Shaping a nanobody against a YopX domain protein

The starting design is a nanobody modelled against a YopX protein domain-containing protein from Capnocytophaga.

Target sequence: MKPIDSRIKVDIDNDRIVDNDVVKLSREDFVIDYSGKKITLKEGMYVYLYTDDTDDKGDPSFIFSEGIVIKNPYGALTLFKWFCKLKGEIVYVNKNGEIW

Starting nanobody: QVQLVESGGGVVQPGRSLRLSCAASGFTFRSYLLGWYRQAPGKQRELVARIFPGGRFKNYADSVKGRFTISRDNSKNTMYLQMNSLKPEDTAVYYCAAASARIGLGRFDYWGQGTQVTVSS

Modelled complex:
């Protein structure tokens, strides 16, 4: 499992997504990962993602996901340039980094 | 043994509301991804809504967004689907589903028996 340091923060809620497995990445040609490293985005790149969450006790947790970078599939409906088509498993981790 | 039991289905007129419930047992409810699926006759089963273990993050099919609300009560091991402004197109058997944290998107390990929702004049 990839550590959070190399993961890119995303919002997994959808207001309007043509495919349920597509999330917004960036309005720019780059993102900053959790460790502060700049990552230049290109189509077909495989990326690792995280979302901040809390468990039912109010303790910090994370939702880890991953997928393939794609160009904006929605055209002028959004200013986001880059999206991620989710692949693989979604993993829920607790405050200790253990699988939930 | 894992059990998921739906309730709350019925026959209603267009524009009315129904609330579905899914009572769960046999697994650690709070750590599971939960979802509602529906299947109309002659159609493929489709995702209606899903809710992540923490209860904050939710996904909806475009056809129900703004009308349906998924929720979960981890203390009661129960998931809900509030269905407002029902349309004839919402007529289907509705299934609750559950997946462990290590399952991929759209793949659910456990399924209920289903509850019929019929929206007609």
């Amino acid at each position: 499992m990839k550590p959070i340091d190399s993961r890119i923060k995303v919002d997994i809620d959808n207001d309007r997504i043509v495919d349920n497995d597509v999330v917004k990445l960036s309005r720019e040609d780059f993102v900053i990962d959790y460790s502060g490293k700049k990552i230049t985005l290109k189509e077909g790149m495989y990326v690792y993602l995280y979302t901040d969450d809390t468990d039912d006790k109010g303790d910090p947790s994370f939702i880890f996901s991953e997928g393939i970078v794609i160009k904006n599939p929605y055209g002028a409906l959004t200013l986001f340039k880059w999206f991620c088509k989710l692949k693989g498993e979604i993993v829920y981790v607790n405050k200790n980094g253990e699988i939930w | 043994q894992v059990q998921l039991v739906e309730s709350g289905g019925g026959v209603v007129q267009p524009g009315r509301s129904l609330r579905l419930s899914c009572a769960a047992s046999g697994f650690t409810f709070r750590s599971y991804l939960l979802g509602w699926y529906r299947q109309a006759p002659g159609k493929q089963r489709e995702l209606v809504a899903r809710i992540f273990p923490g209860g904050r993050f939710k996904n909806y099919a475009d056809s129900v967004k703004g009308r349906f609300t998924i929720s979960r009560d981890n203390s009661k091991n129960t998931m809900y689907l509030q269905m407002n402004s029902l349309k004839p197109e919402d007529t289907a058997v509705y299934y609750c589903a559950a997946a462990s944290a290590r399952i991929g998107l759209g793949r659910f390990d456990y399924w209920g028996q289903g509850t019929q929702v019929t929206v007609s004049s």

Residues are numbered sequentially along each chain, without an antibody scheme. In the binder's CDR2, F52 and F57 lie against the target's I12 and I63, while R50 and R56 form salt bridges with the target's D21 and D53, respectively. From CDR3, L105 rests on the target's D21, L86 and I90. All structures and binding effects here, however believable, are predicted rather than measured.

What happens with F57H, in CDR2? Computed binding goes up, and the change is kept. Histidine retains phenylalanine's contacts with the target's I12, D13, T51, D53 and I63, and adds hydrogen bonds to its D13 and the backbone of its D52. Although the binder's R56 loses its salt bridge, a polar ring seems to suit this partly greasy, partly acidic patch.

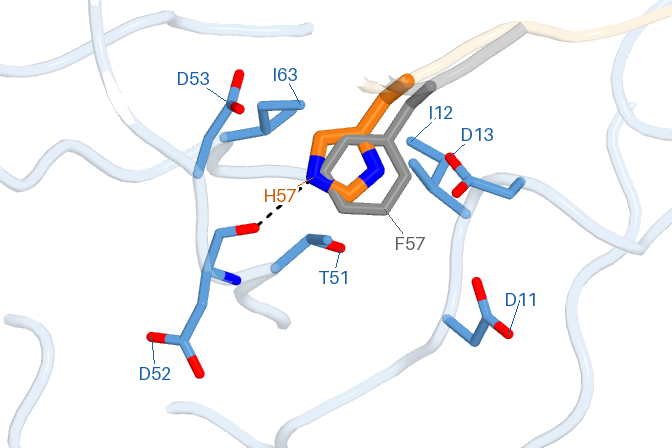
F57H, with the old side chain gray, the new one orange, and target residues including D13, D52 and I63 blue. In every panel, a dashed line is a polar contact in that particular model; some don't hold up in repeat predictions, and the text doesn't count them.

How about R30W, in CDR1? Computed binding holds about level, so arginine stays. It lies against the target's W100, and tryptophan touches both that residue and the target's D56, without evident benefit.

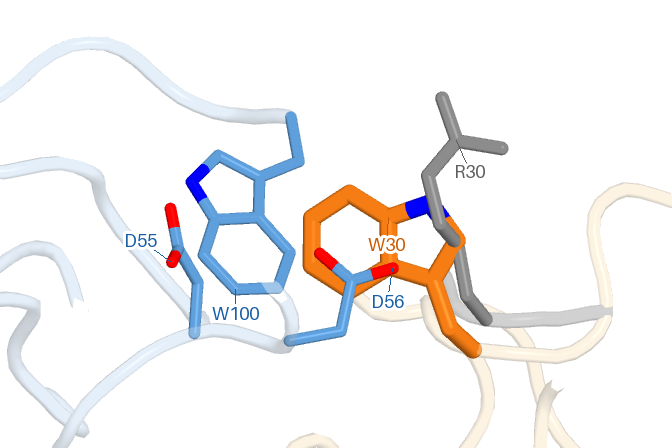
R30W beside the target's D55, D56 and W100.

What does F52A do? It sends computed binding far down and is discarded. The variant cannot be placed reliably, but alanine presumably fails to cover the target's I12, I63 and I90 as the ring did.

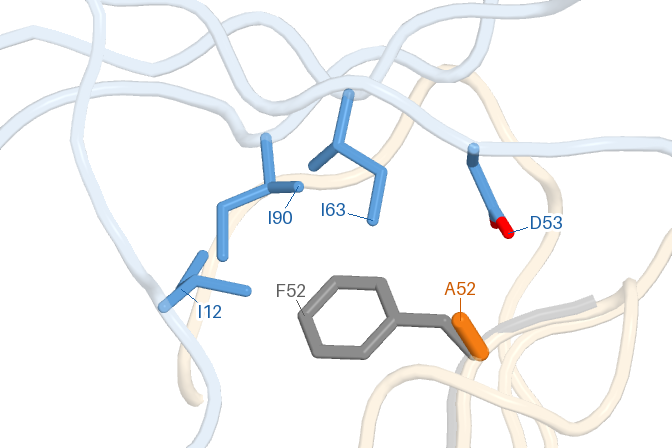
F52A overlaid on the earlier pose, near the target's I12, I63 and I90.

And R56K+G104L? There is little difference in computed binding, and neither is kept. Lysine gives up arginine's hydrogen bond to the target's T54, while leucine, in CDR3, settles against the target's G88 and E89, which glycine only grazed. Loss and gain may cancel.

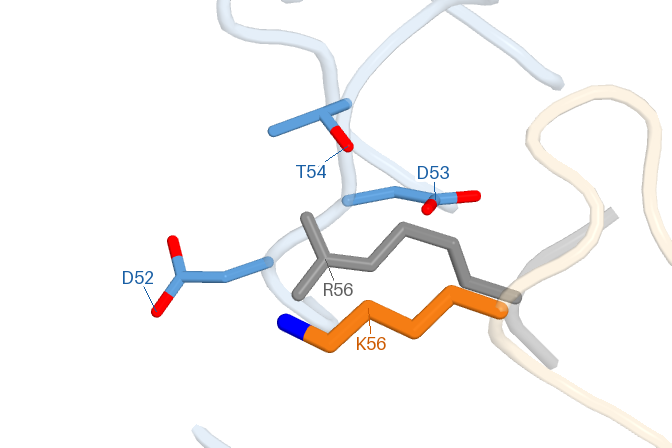
R56K near the target's D52, D53 and T54.

Where does P53W+I103T lead? Up goes computed binding, making this the best design so far. Proline touched the target's Y92 and W100, whereas tryptophan spreads across its largely hydrophobic I63, I90, V91 and Y92. Threonine forms a backbone-to-backbone hydrogen bond with the target's I90, which isoleucine only brushed. Either change, or both, could be responsible.

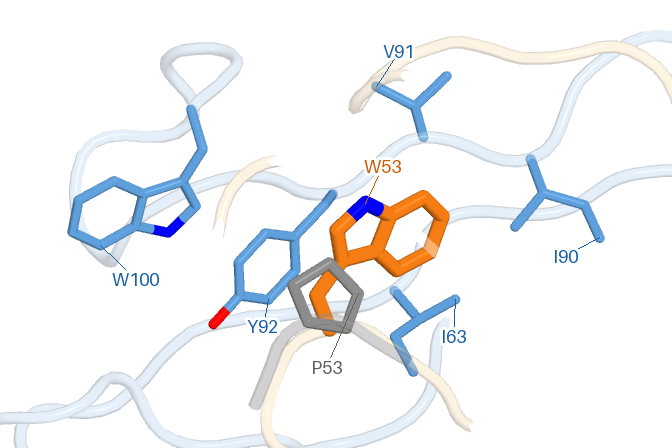
P53W with the target's I63, I90, V91, Y92 and W100.

What follows from L105E, in CDR3? Computed binding goes down sharply, so leucine remains. It sat against the target's D21, L86, K87 and I90. No dependable pose emerges for glutamate, whose charge would probably be unwelcome beside an aspartate and hydrophobic side chains.

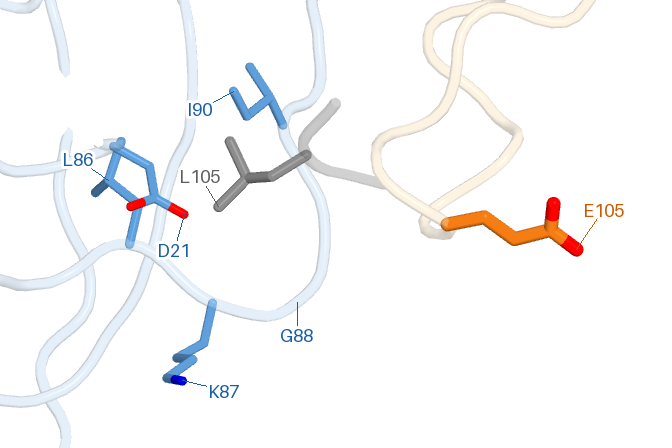
L105E overlaid on the earlier pose, by the target's D21, L86 and I90.

How does R30K fare? Computed binding is essentially unchanged, and the change is dropped. Lysine preserves the salt bridge that arginine now makes with the target's D56, so either positive charge seems to serve.

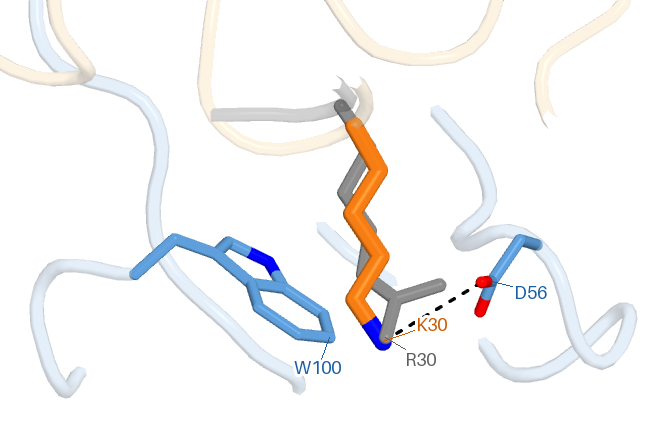
R30K next to the target's D56 and W100.

What of F52L+G104R? The pair takes computed binding a long way down and is set aside. Phenylalanine covered the target's I12, I63 and I90, and glycine skimmed its G88 and E89. With the variant's placement uncertain, this trial alone cannot assign blame.

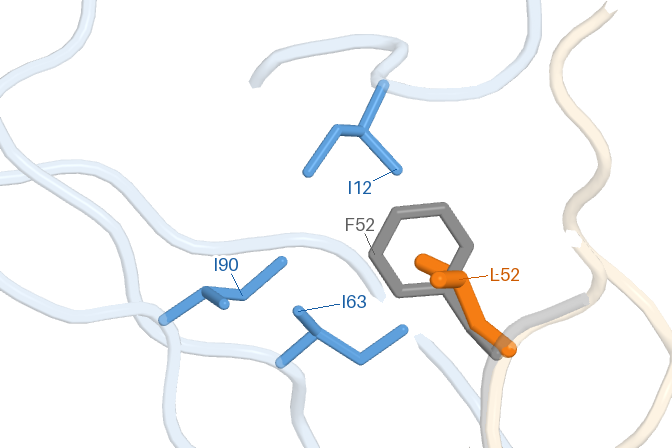
F52L among the target's I12, I63 and I90.

What, then, does G104R do by itself? Computed binding goes up, and arginine is carried forward. It only brushes the target's G88, E89 and I90, so direct contacts hardly explain the gain, though attraction to an acidic surface might. The previous drop now points to F52L.

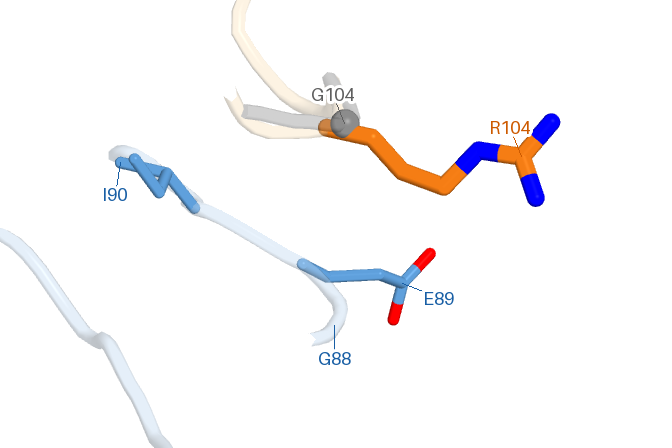
G104R near the target's G88, E89 and I90.

How does W53K+A101G turn out? Computed binding goes down, and neither change stays. Lysine reaches the target's Y92 and W100, hydrogen bonding to the latter's backbone, but abandons its I63, I90 and V91. Glycine loses the backbone hydrogen bond that alanine made with the target's Y92. Both losses could matter.

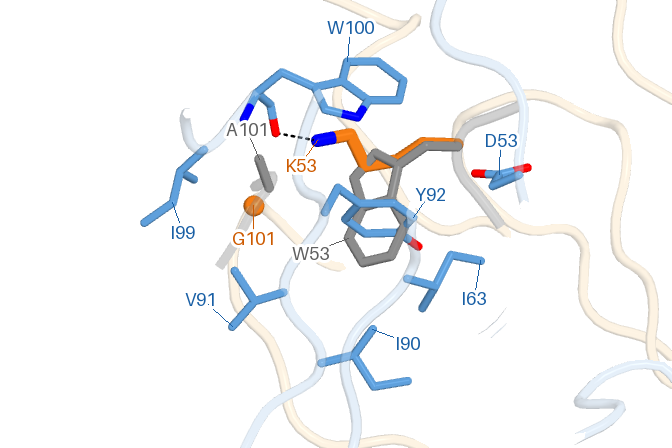
W53K+A101G with the target's I63, I90, V91, Y92 and W100.

What comes of F52Y+L105V? Together they move computed binding up, and both join the best design so far. Tyrosine keeps the ring's contacts with the target's I12 and I63. Valine holds leucine's contacts and adds the target's K87 and a backbone hydrogen bond with its G88. The shorter side chain may let the loop sit closer, but the two changes are not tested apart.

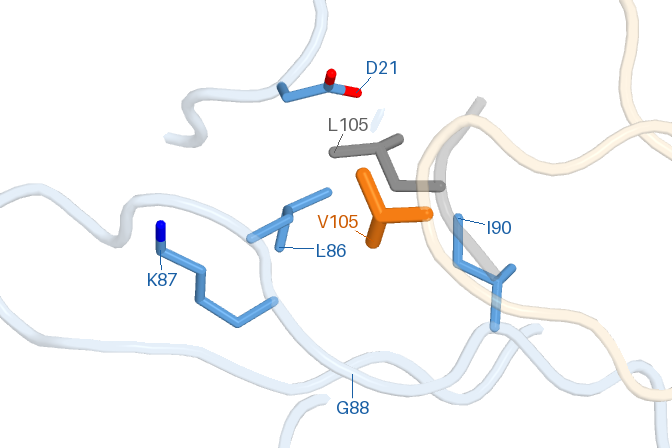
L105V beside the target's D21, L86, K87, G88 and I90.

What about H57Q? Down goes computed binding, so histidine stays. Glutamine still touches the target's I12, D13, T51 and I63, but loses contact with its D53 and both of histidine's hydrogen bonds. Polarity alone appears insufficient without the ring's geometry.

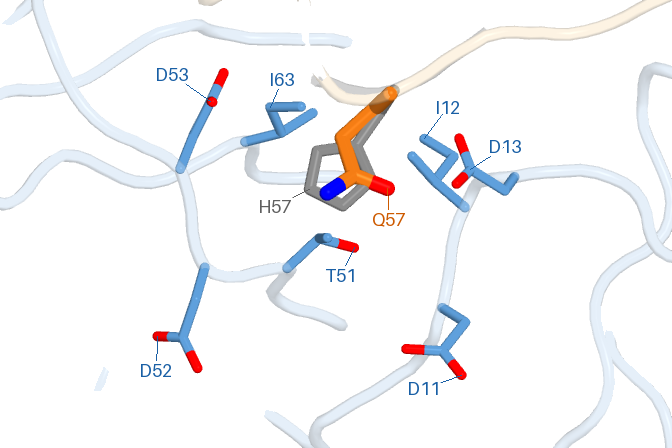
H57Q amid target residues including I12, D13, D52 and D53.

Which way does R30K+R50Y go? Computed binding goes steeply down, and the pair is rejected. Lysine again keeps the salt bridge with the target's D56, while tyrosine trades the one with its D21 for a hydrogen bond to the backbone of its N20. Since R30K alone made little difference earlier, R50Y is the likely cause.

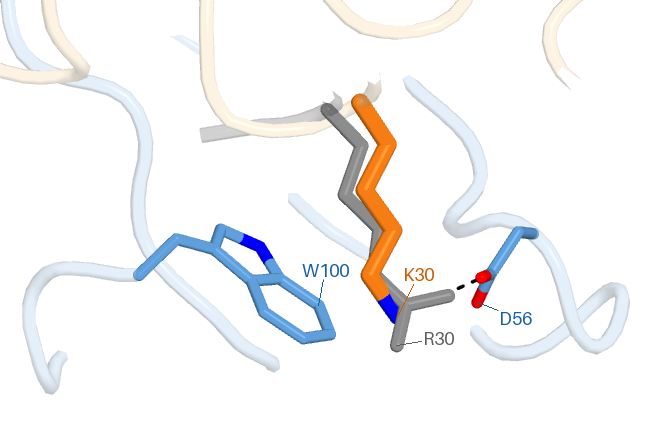
R30K with the target's D56 and W100.

And H57Y+A101L? This pair drives computed binding far down and is not kept. Histidine hydrogen bonded to the target's D13 and D52, and alanine's backbone to its Y92. The variant finds no trustworthy pose, so crowding by either larger side chain is only a guess.

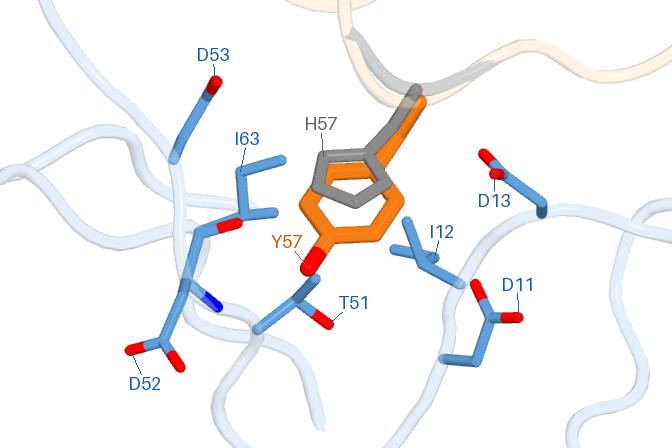
H57Y overlaid on the earlier pose, near the target's D13, D52 and I63.

What is the effect of T28D+F108Y, in CDR1 and CDR3? Computed binding goes up, and both are adopted. Neither position touches the target consistently, before or after. The binder's R56 gains contact with the target's T54, but the contacts offer no clear explanation.

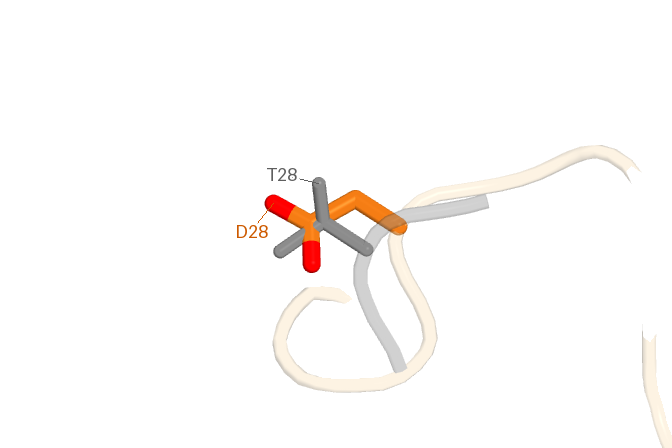
T28D, with no target residue close enough to draw.

How does H57L compare? Computed binding goes down heavily, and histidine is retained. Leucine touches only the target's D13 and D53, losing its I12, T51 and I63 along with both hydrogen bonds. The binder's neighboring K58 also loses its backbone bond to the target's D13. Hydrophobicity alone seems a poor match here.

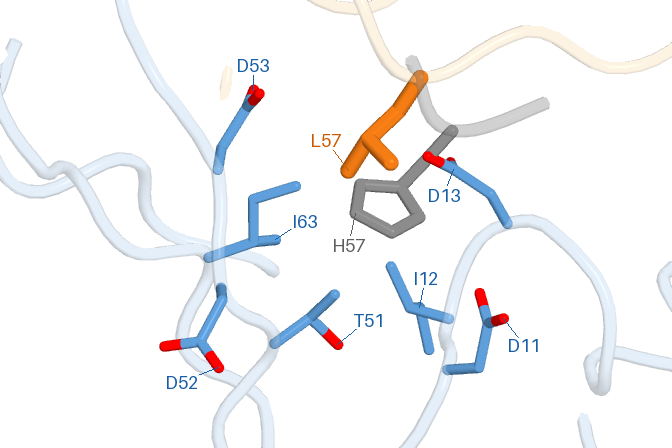
H57L with target residues including I12, D13, T51 and D53.

What results from W53P+V105G? Computed binding ends up far down, and both are discarded. Proline keeps only the target's Y92 from tryptophan's broad footprint, and glycine has none of valine's steady contacts. Backbone hydrogen bonds from the binder's G54 and A101 vanish too, suggesting that both loops loosen, though each change's share is unknown.

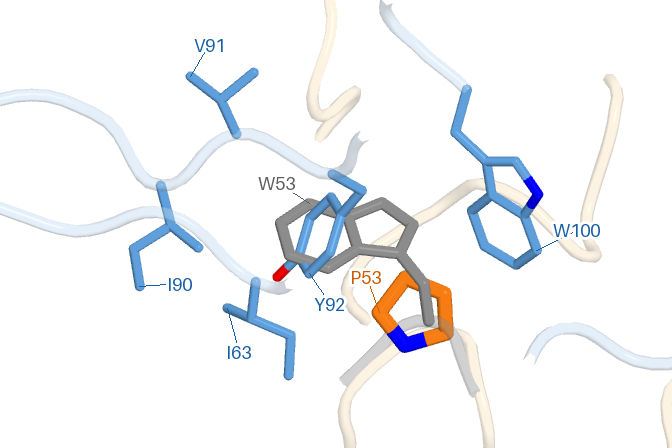
W53P by the target's I63, I90, V91, Y92 and W100.

The best design overall carries T28D+F52Y+P53W+F57H+I103T+G104R+L105V+F108Y, and its computed binding is far above that of the start.

Final nanobody: QVQLVESGGGVVQPGRSLRLSCAASGFDFRSYLLGWYRQAPGKQRELVARIYWGGRHKNYADSVKGRFTISRDNSKNTMYLQMNSLKPEDTAVYYCAAASARTRVGRYDYWGQGTQVTVSS

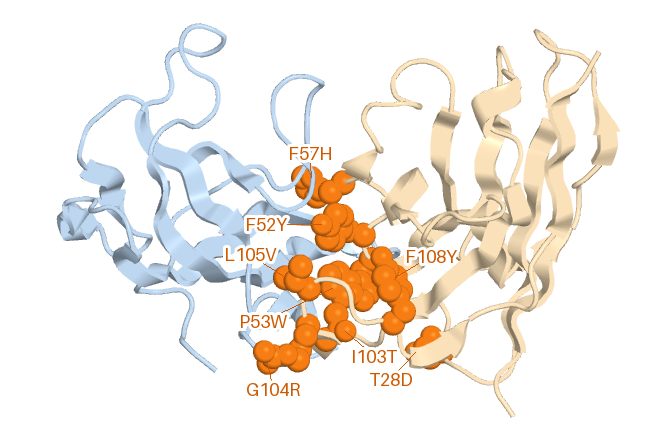
The final complex, with the target pale blue, the binder pale orange, and side chains that differ from the start as orange spheres.

So what does this target want from a binder? In CDR2, the predictions favor an aromatic ring at 52 over the target's I12 and I63, tryptophan at 53 across its I63 and I90 to Y92, and arginine at 50 facing its D21. At binder position 57 they favor histidine, which combines a compact ring with hydrogen bonding. In CDR3, they favor a modest hydrophobic side chain at 105, with the backbones of A101, T103 and V105 bonding to the target's Y92, I90 and G88. Arginine at 104 helps for less clear reasons, as does the pair T28D+F108Y, while position 30 tolerates both lysine and tryptophan.

The predictions argue against removing the binder's ring at 52, replacing histidine at 57, or putting an acid at 105. On the less direct evidence of paired changes, they also discourage losing the charge at 50, giving up tryptophan at 53, resizing alanine at 101, or stripping the side chain from 105.